Designing a minibinder against nematode U2 snRNP protein A'

A phenylalanine in a loop of the target stands beside a stretch of strands lined with methionine, leucine, isoleucine and tyrosine, with charged residues around the rim. This site belongs to the probable U2 small nuclear ribonucleoprotein A' of a nematode, and the binder is a 73-residue helical miniprotein. All structures and outcomes here are computed predictions, and none has been tested experimentally.

Target sequence: MVRLTSELIDDSKQYINAVNDRELNLRGCKIPAIENLGGTRNQFDTIDFTDNDIRKLDNLPTLSRLRSLLFHNNRIQQIQPTIGNALPGLTMLILTNNNICELGDLEPLASLPKLEYLSLIGNPVVHKPQYRLFVIFKMPQVRVLDFKRVRLAVRMFFYSLHRLVFSTHSIQGG

Starting design: MDLSDEEIKKLAELFKVNPEEFSEIVEKLKKSDEGRRIFKFFYLFMRKYDRSDKNDEKNVRKFLDFLRDFIKD

Backbone model:
Amino acid sequence: MVRLTSELIDDSKQYINAVNDRELNLRGCKIPAIENLGGTRNQFDTIDFTDNDIRKLDNLPTLSRLRSLLFHNNRIQQIQPTIGNALPGLTMLILTNNNICELGDLEPLASLPKLEYLSLIGNPVVHKPQYRLFVIFKMPQVRVLDFKRVRLAVRMFFYSLHRLVFSTHSIQGG
Amino acid sequence: MDLSDEEIKKLAELFKVNPEEFSEIVEKLKKSDEGRRIFKFFYLFMRKYDRSDKNDEKNVRKFLDFLRDFIKD
Repeated sequence: MVRLTSELIDDSKQYINAVNDRELNLRGCKIPAIENLGGTRNQFDTIDFTDNDIRKLDNLPTLSRLRSLLFHNNRIQQIQPTIGNALPGLTMLILTNNNICELGDLEPLASLPKLEYLSLIGNPVVHKPQYRLFVIFKMPQVRVLDFKRVRLAVRMFFYSLHRLVFSTHSIQGG
Repeated sequence: MDLSDEEIKKLAELFKVNPEEFSEIVEKLKKSDEGRRIFKFFYLFMRKYDRSDKNDEKNVRKFLDFLRDFIKD
């Protein structure tokens, strides 16, 4: 068991990456739970948690500078409901190969106001009926989901379905 | 986005894609803010890439196809 401590953060690799983000590399540290991220001093654009054992995306301080989070190959099942308060500037979230199972478990991601790029590939939830339409409806800010653009035509089709439903209910009983 | 020609060649070799094609993709992505953000998303996704992992190879192919589709617009 390796606790995520301020000391581990200080001892981990920190650098400017190839896309000019200040990055904290916590890859492969056998971390079981998020804690102590105040130790980052809000100094990073990107934090890489790839290949750890994290089960919940929770326990986050306010990290207003953070733009990208990488959780590839973790065990995340649950996401804290108010994650948007902690990560107001987050634009990219990679949850590839985690364990999110139900569409309702995705609801907290809607609170991320700047989220544009999301990967859920390799989670059980992607196999649920109407998964893609559910995410597009709940998270209209997301522009790329699972490496496919959310095209304007798809958004217009979704809005048309809503207008049709409201139009048939809104007036004349006939 | 400050990738050198040599860095582009190394990435193309890693991903088993034609270096000329990949360089062309990168150049077209540089032309807009959206393209640069998409390249960042690709780069950050590929940081975990393990050539010996078959799932990683499949995901690289999906993302390369996405990039090809994006630059056609």

At the start, the binder's helix 3 lies across the strands, and helix 4 covers that loop phenylalanine, target Phe147. Each trial edits the incumbent, the best binder so far, and is compared with it.

Trial 1 puts tryptophan in place of Phe41, and predicted binding is improved, making this the incumbent. Both rings reach from helix 3 to target Met92, Ile94, Tyr117 and Leu118. Tryptophan trades target Val144 and Phe147 for Leu93 and Ser119, so its larger ring probably covers the strands more fully.

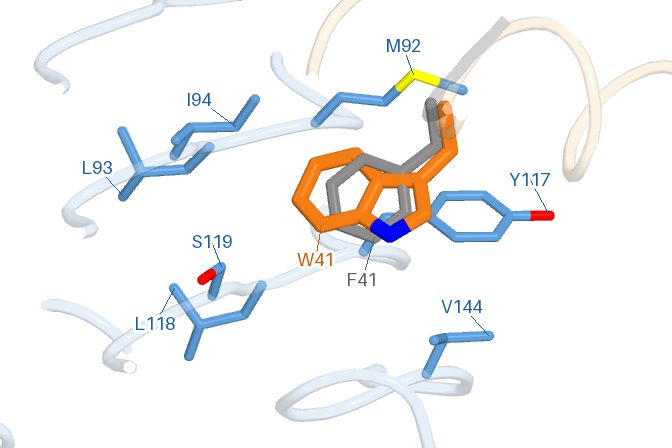
Tryptophan (orange) in place of Phe41 (gray), with target residues in blue, including Met92, Ile94 and Tyr117. Here and below, any dashes link polar atoms that lie close in one sampled model; only those that persist from model to model count as bonds in the text.

Trial 2, with isoleucine in place of Arg37 in helix 3, ranks far lower and is discarded. Arginine forms a salt bridge with target Glu116 and rests against Tyr117, whereas the edited binder cannot be placed reliably. A short, branched, nonpolar side chain may suit this charged edge poorly.

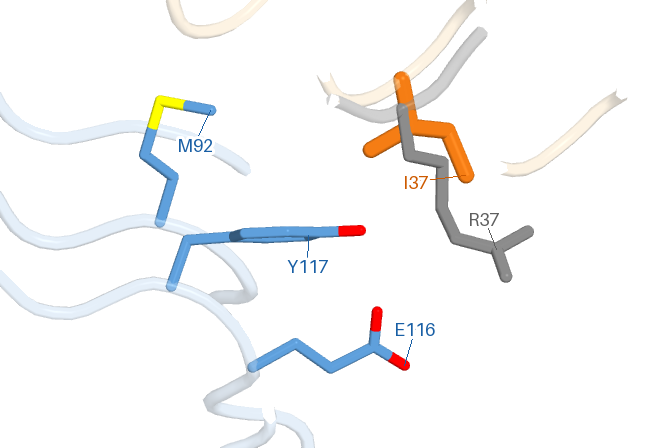
Isoleucine in place of Arg37, with target Met92, Glu116 and Tyr117.

Trial 3 puts alanine in place of both Phe45 and Arg47. Predicted binding is essentially unchanged, and the incumbent stays. In helix 3, position 45 keeps target Phe147 but loses His72, Ile94 and Thr96. In the following loop, position 47 loses its salt bridges to target Glu23 and Asp48. Binder Lys48 takes over the pairing with Glu23 and binder Met46 reaches Phe147, which may compensate.

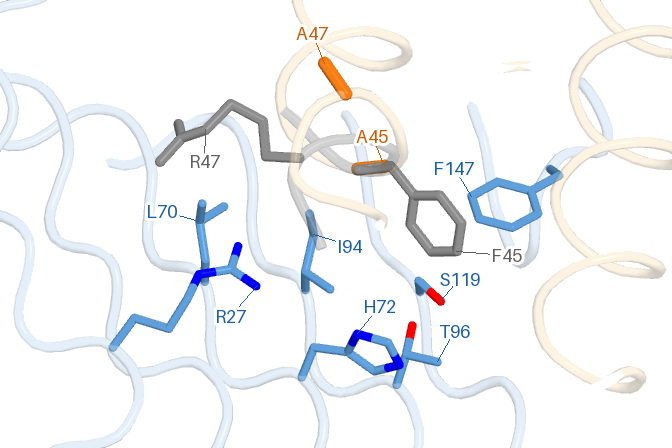
Alanine in place of Phe45 and Arg47, with target Arg27, His72, Ile94 and Phe147.

Trial 4 combines glutamine in place of Met1 with tyrosine in place of Arg47; it ranks lower and is dropped. Neither new residue holds a contact, so a glancing touch on target Ala18 and the arginine's salt bridges disappear. Binder Phe45 also loses its backbone hydrogen bond to target His72. The cost cannot be assigned to either edit alone.

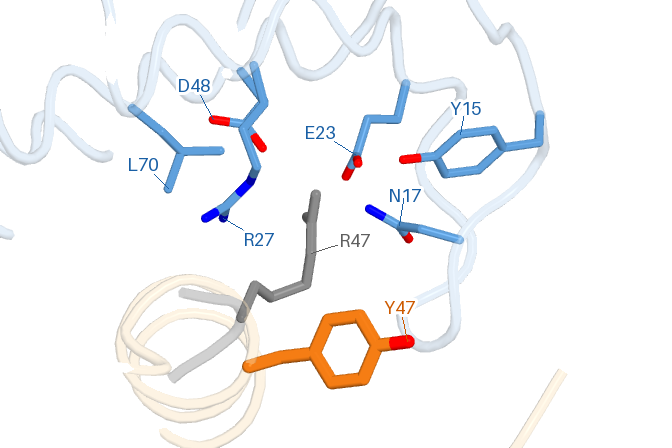
Tyrosine in place of Arg47, with target Glu23, Arg27 and Asp48.

In trial 5, leucine in place of Phe66 improves predicted binding and is carried forward. This helix 4 position still meets target Phe147 and Arg149 but gives up Val144 and Lys148, while binder Asp69 gains a salt bridge to Arg149. The smaller hydrophobic side chain may let the helix settle better against the target loop.

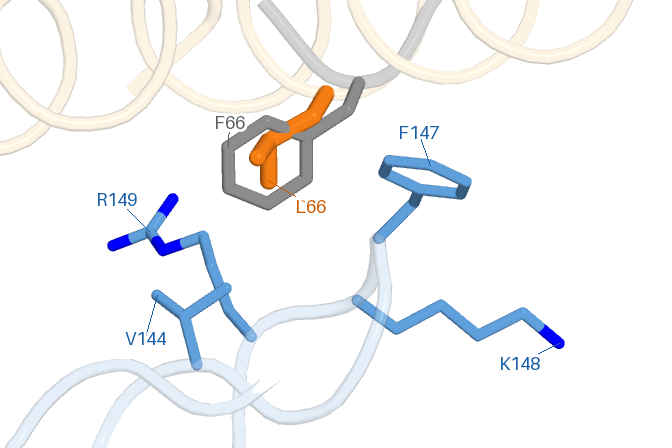
Leucine in place of Phe66, with target Val144, Phe147, Lys148 and Arg149.

Trial 6 puts glycine in place of Arg47 and ranks about level, so arginine stays. The binder loop loses its salt bridges to target Glu23 and Asp48, but also sheds a positive charge close to target Arg27. Attraction and repulsion may roughly cancel here.

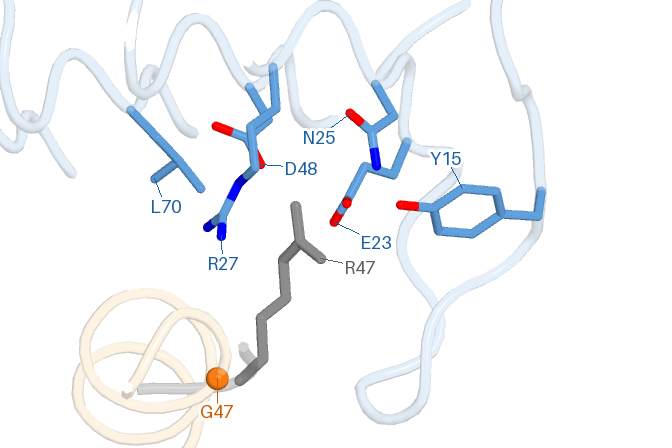
Glycine in place of Arg47, with target Glu23, Arg27 and Asp48.

With alanine in place of Lys40, trial 7 reduces predicted binding and is not kept. Alanine still touches target Val19 and Met92 from helix 3, but cannot pair with Asp21. Binder Trp41 also shifts from target Leu93 and Ser119 toward Val144 and Phe147, suggesting that the salt bridge helps position the helix.

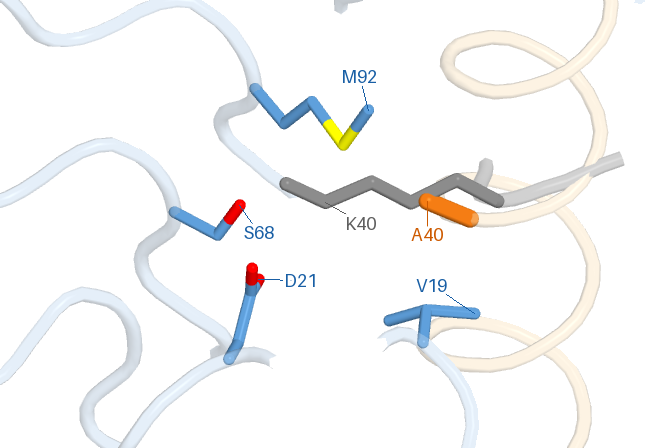
Alanine in place of Lys40, with target Val19, Asp21, Ser68 and Met92.

Trial 8 has serine in place of Asp69, leaving predicted binding about the same and the incumbent standing. Salt bridges from helix 4 to target Arg149 and Arg151 give way to a backbone hydrogen bond with Arg149, and binder Phe70 gains target Val144. Charge pairs at a rim compete with water, which may limit their worth.

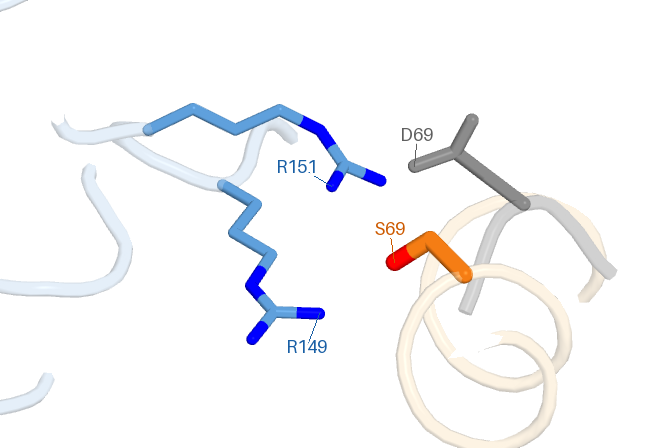
Serine in place of Asp69, with target Arg149 and Arg151.

Trial 9 brings tyrosine in place of Phe45 and lysine in place of Asn55. It ranks higher, and both edits are kept. Tyrosine retains the packing against target Ile94, Thr96 and Phe147, reaches Ser119, and adds a hydrogen bond to Thr96 and a backbone one to His72. Position 55, in helix 4, has no lasting target contact before or after. Tyrosine is the likelier contributor, though it is not tested alone.

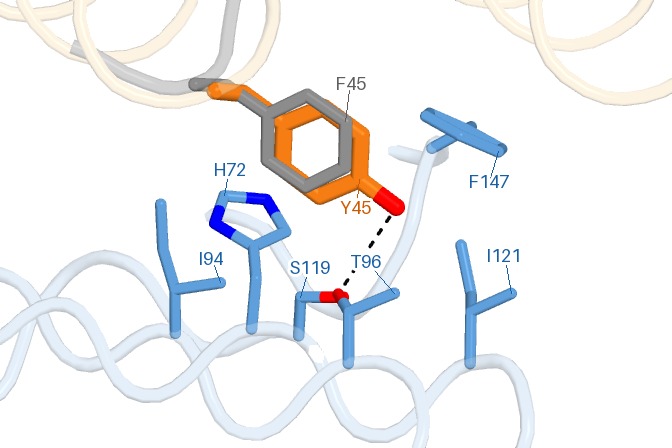
Tyrosine in place of Phe45, with target His72, Thr96, Ser119 and Phe147.

Trial 10 puts serine in place of Trp41 and glutamine in place of Asp69. Predicted binding is sharply reduced, and both are discarded. No dependable binding arrangement emerges. Since position 69 tolerates serine in trial 8, losing the large ring over the strands probably matters more than losing the salt bridges.

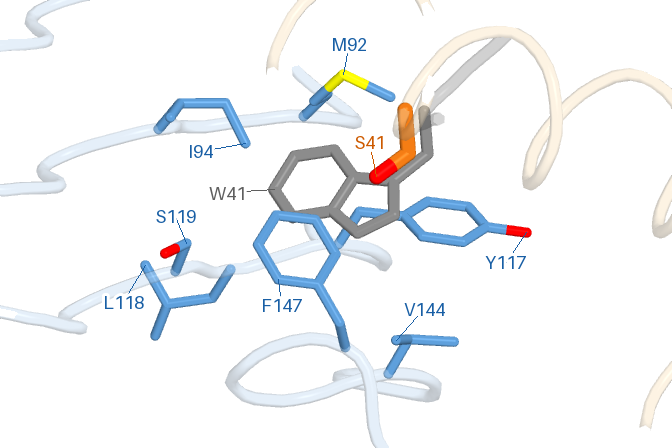
Serine in place of Trp41, with target Met92, Ile94 and Tyr117.

Trial 11, with glutamine in place of both Arg47 and Phe63, ranks far lower and is set aside. Binder Gln47 exchanges salt bridges for a backbone hydrogen bond to target Arg27, and binder Tyr45 loses target His72 and Ser119. In helix 4, Gln63 still meets target Phe147, but with a polar amide instead of a ring. Given that position 47 tolerates glycine, the lost ring is the more plausible cause.

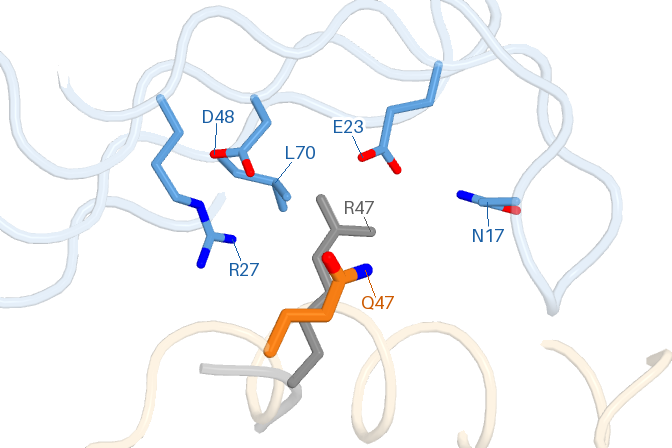
Glutamine in place of Arg47, with target Glu23, Arg27 and Asp48.

Trial 12 introduces leucine in place of Ile38, asparagine in place of Tyr45 and histidine in place of Lys48. Predicted binding is improved, and all three enter the incumbent. In helix 3, Leu38 only grazes target Tyr117, where isoleucine packs closely, and Asn45 keeps just target Ile94 and Phe147. Loop position 48 leaves target Thr50 and Asp51 to lie against Arg27 and hydrogen-bond to it. Mostly neutral histidine may suit that positive neighbor, but the contacts do not clearly explain the gain.

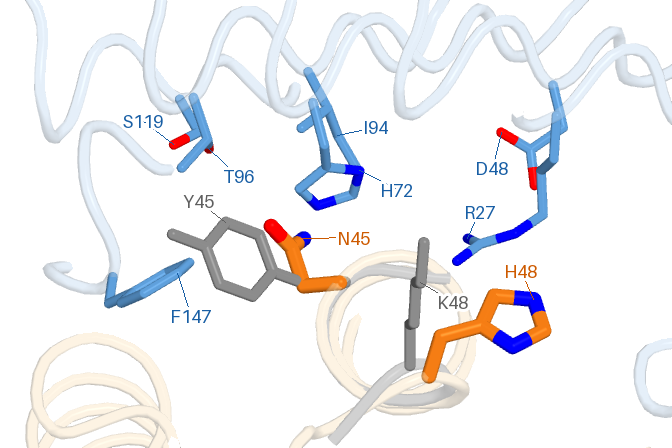
Asparagine in place of Tyr45 and histidine in place of Lys48, with target Arg27, Ile94 and Phe147.

In trial 13, glutamine in place of Arg37 makes little difference to predicted binding and is not adopted. The salt bridge to target Glu116 goes, while glutamine lies against target Met92 and Tyr117. Together with the isoleucine result, this suggests that a flexible, polar-tipped side chain matters more than charge.

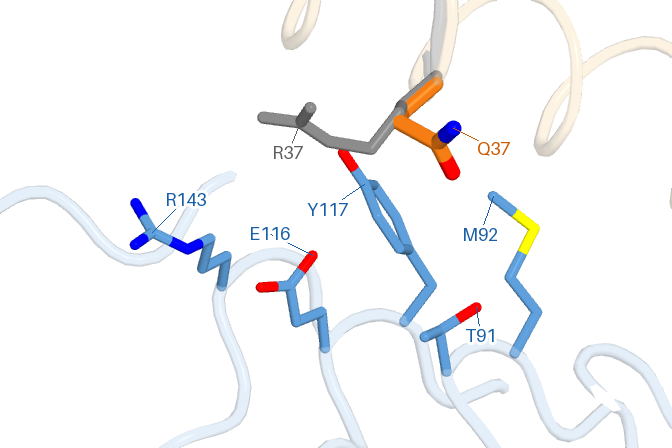
Glutamine in place of Arg37, with target Met92, Glu116 and Tyr117.

Trial 14 has phenylalanine in place of Trp41, proline in place of Arg47 and tyrosine in place of Asn59. It ranks lower, so the incumbent holds. The smaller ring at 41 loses target Leu93, Leu118 and Ser119, and proline removes the loop's salt bridges while restricting its backbone. In helix 4, tyrosine adds target Thr96 and Ile121 to the existing Phe147 contact. This trial alone cannot separate these effects.

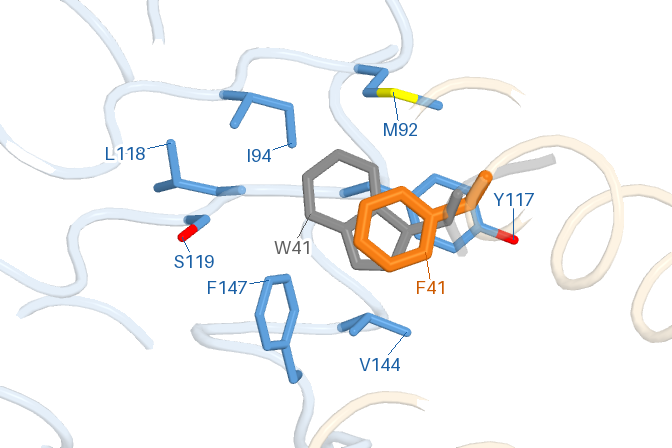
Phenylalanine in place of Trp41, with target Met92, Ile94, Tyr117 and Phe147.

Trial 15 puts valine in place of Leu38, arginine in place of Lys62 and tyrosine in place of Asp69. Predicted binding is reduced, and none is kept. Valine sits against target Tyr117, and position 62 in helix 4 remains marginal. Tyrosine leans on target Arg149 without replacing the salt bridges, and binder Asp73 loses its own bridge to Arg149. Losing both acidic partners may cost more than losing one, although no edit is isolated.

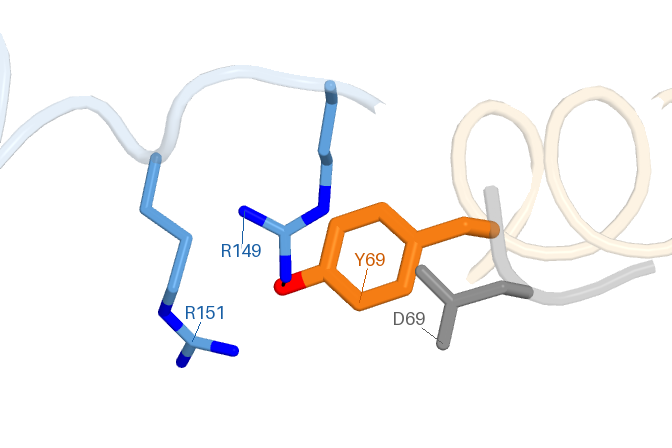
Tyrosine in place of Asp69, with target Arg149 and Arg151.

Trial 16, with phenylalanine in place of Tyr43 and aspartate in place of His48, ranks about level and is not carried forward. The helix 3 ring still covers target Ala18 and Val19 and adds Asn17, so its hydroxyl seems dispensable. The new aspartate forms a salt bridge with target Arg27, apparently a fair substitute for histidine's packing and hydrogen bond.

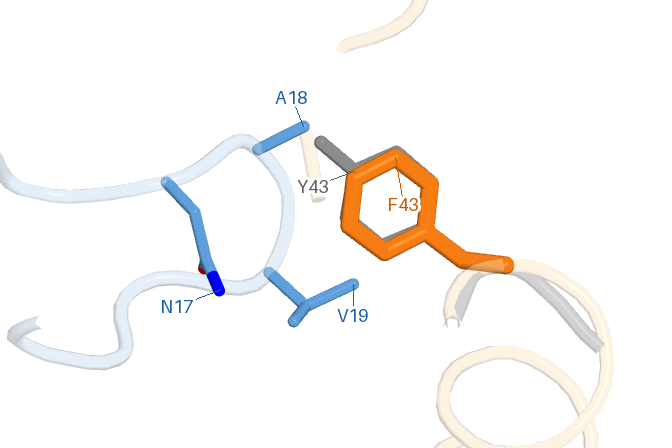
Phenylalanine in place of Tyr43, with target Asn17, Ala18 and Val19.

Trial 17 puts tyrosine in place of Asn59 on its own; it ranks higher and becomes the incumbent. Asparagine meets only target Phe147, whereas the ring also spans Ile121, probably extending the hydrophobic interface. Binder Lys62 now packs against Phe147 as binder Asn45 and Met46 leave it, and binder Glu34 pairs with target Arg143. The loss in trial 14 therefore more likely comes from position 41, position 47 or both.

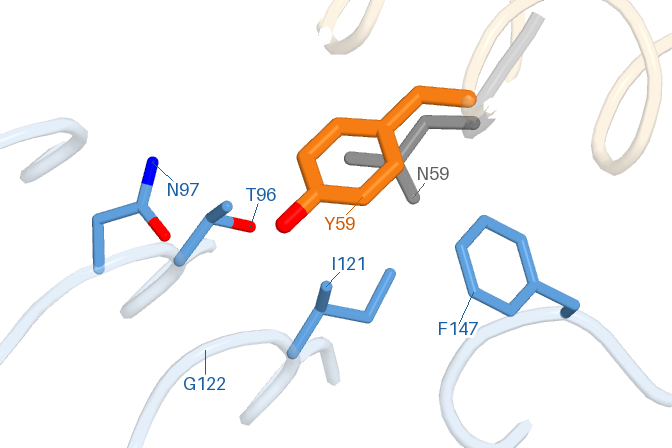
Tyrosine in place of Asn59, with target Thr96, Ile121 and Phe147.

This last incumbent is the best design overall. It ranks far higher than the start, and its interface is predicted with confidence. The edits it carries are Leu38, Trp41, Asn45, His48, Lys55, Tyr59 and Leu66.

Final design: MDLSDEEIKKLAELFKVNPEEFSEIVEKLKKSDEGRRLFKWFYLNMRHYDRSDKKDEKYVRKFLDLLRDFIKD

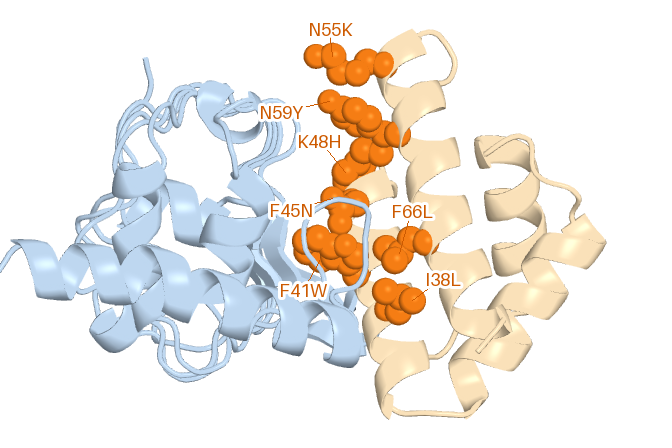
The final complex, with the target pale blue, the binder pale orange and side chains that differ from the start as orange spheres.

The predictions favor a binder that covers two hydrophobic patches. On the strands, that means a large aromatic at binder position 41, with tryptophan the best tried, over target Met92, Ile94 and Tyr117. Alongside it, binder Phe39 and a ring at 43 cover target Val19, and binder Leu44 meets target Leu70. Around target Phe147 and Ile121, the favored set is tyrosine at 59, phenylalanine at 63 and leucine rather than phenylalanine at 66.

At the rim, the predictions favor lysine at binder position 40 for target Asp21 and arginine or glutamine at 37, while histidine or aspartate at 48 can engage target Arg27. Positions 45 and 47 are more permissive, and 69 accepts aspartate or serine. The clearest things to avoid are isoleucine at 37, alanine at 40 and a smaller residue at 41. Glutamine at 63, bulkier neutral residues at 69, and tyrosine, proline or glutamine at 47 also deserve caution, though each is seen only alongside other edits in designs with reduced predicted binding.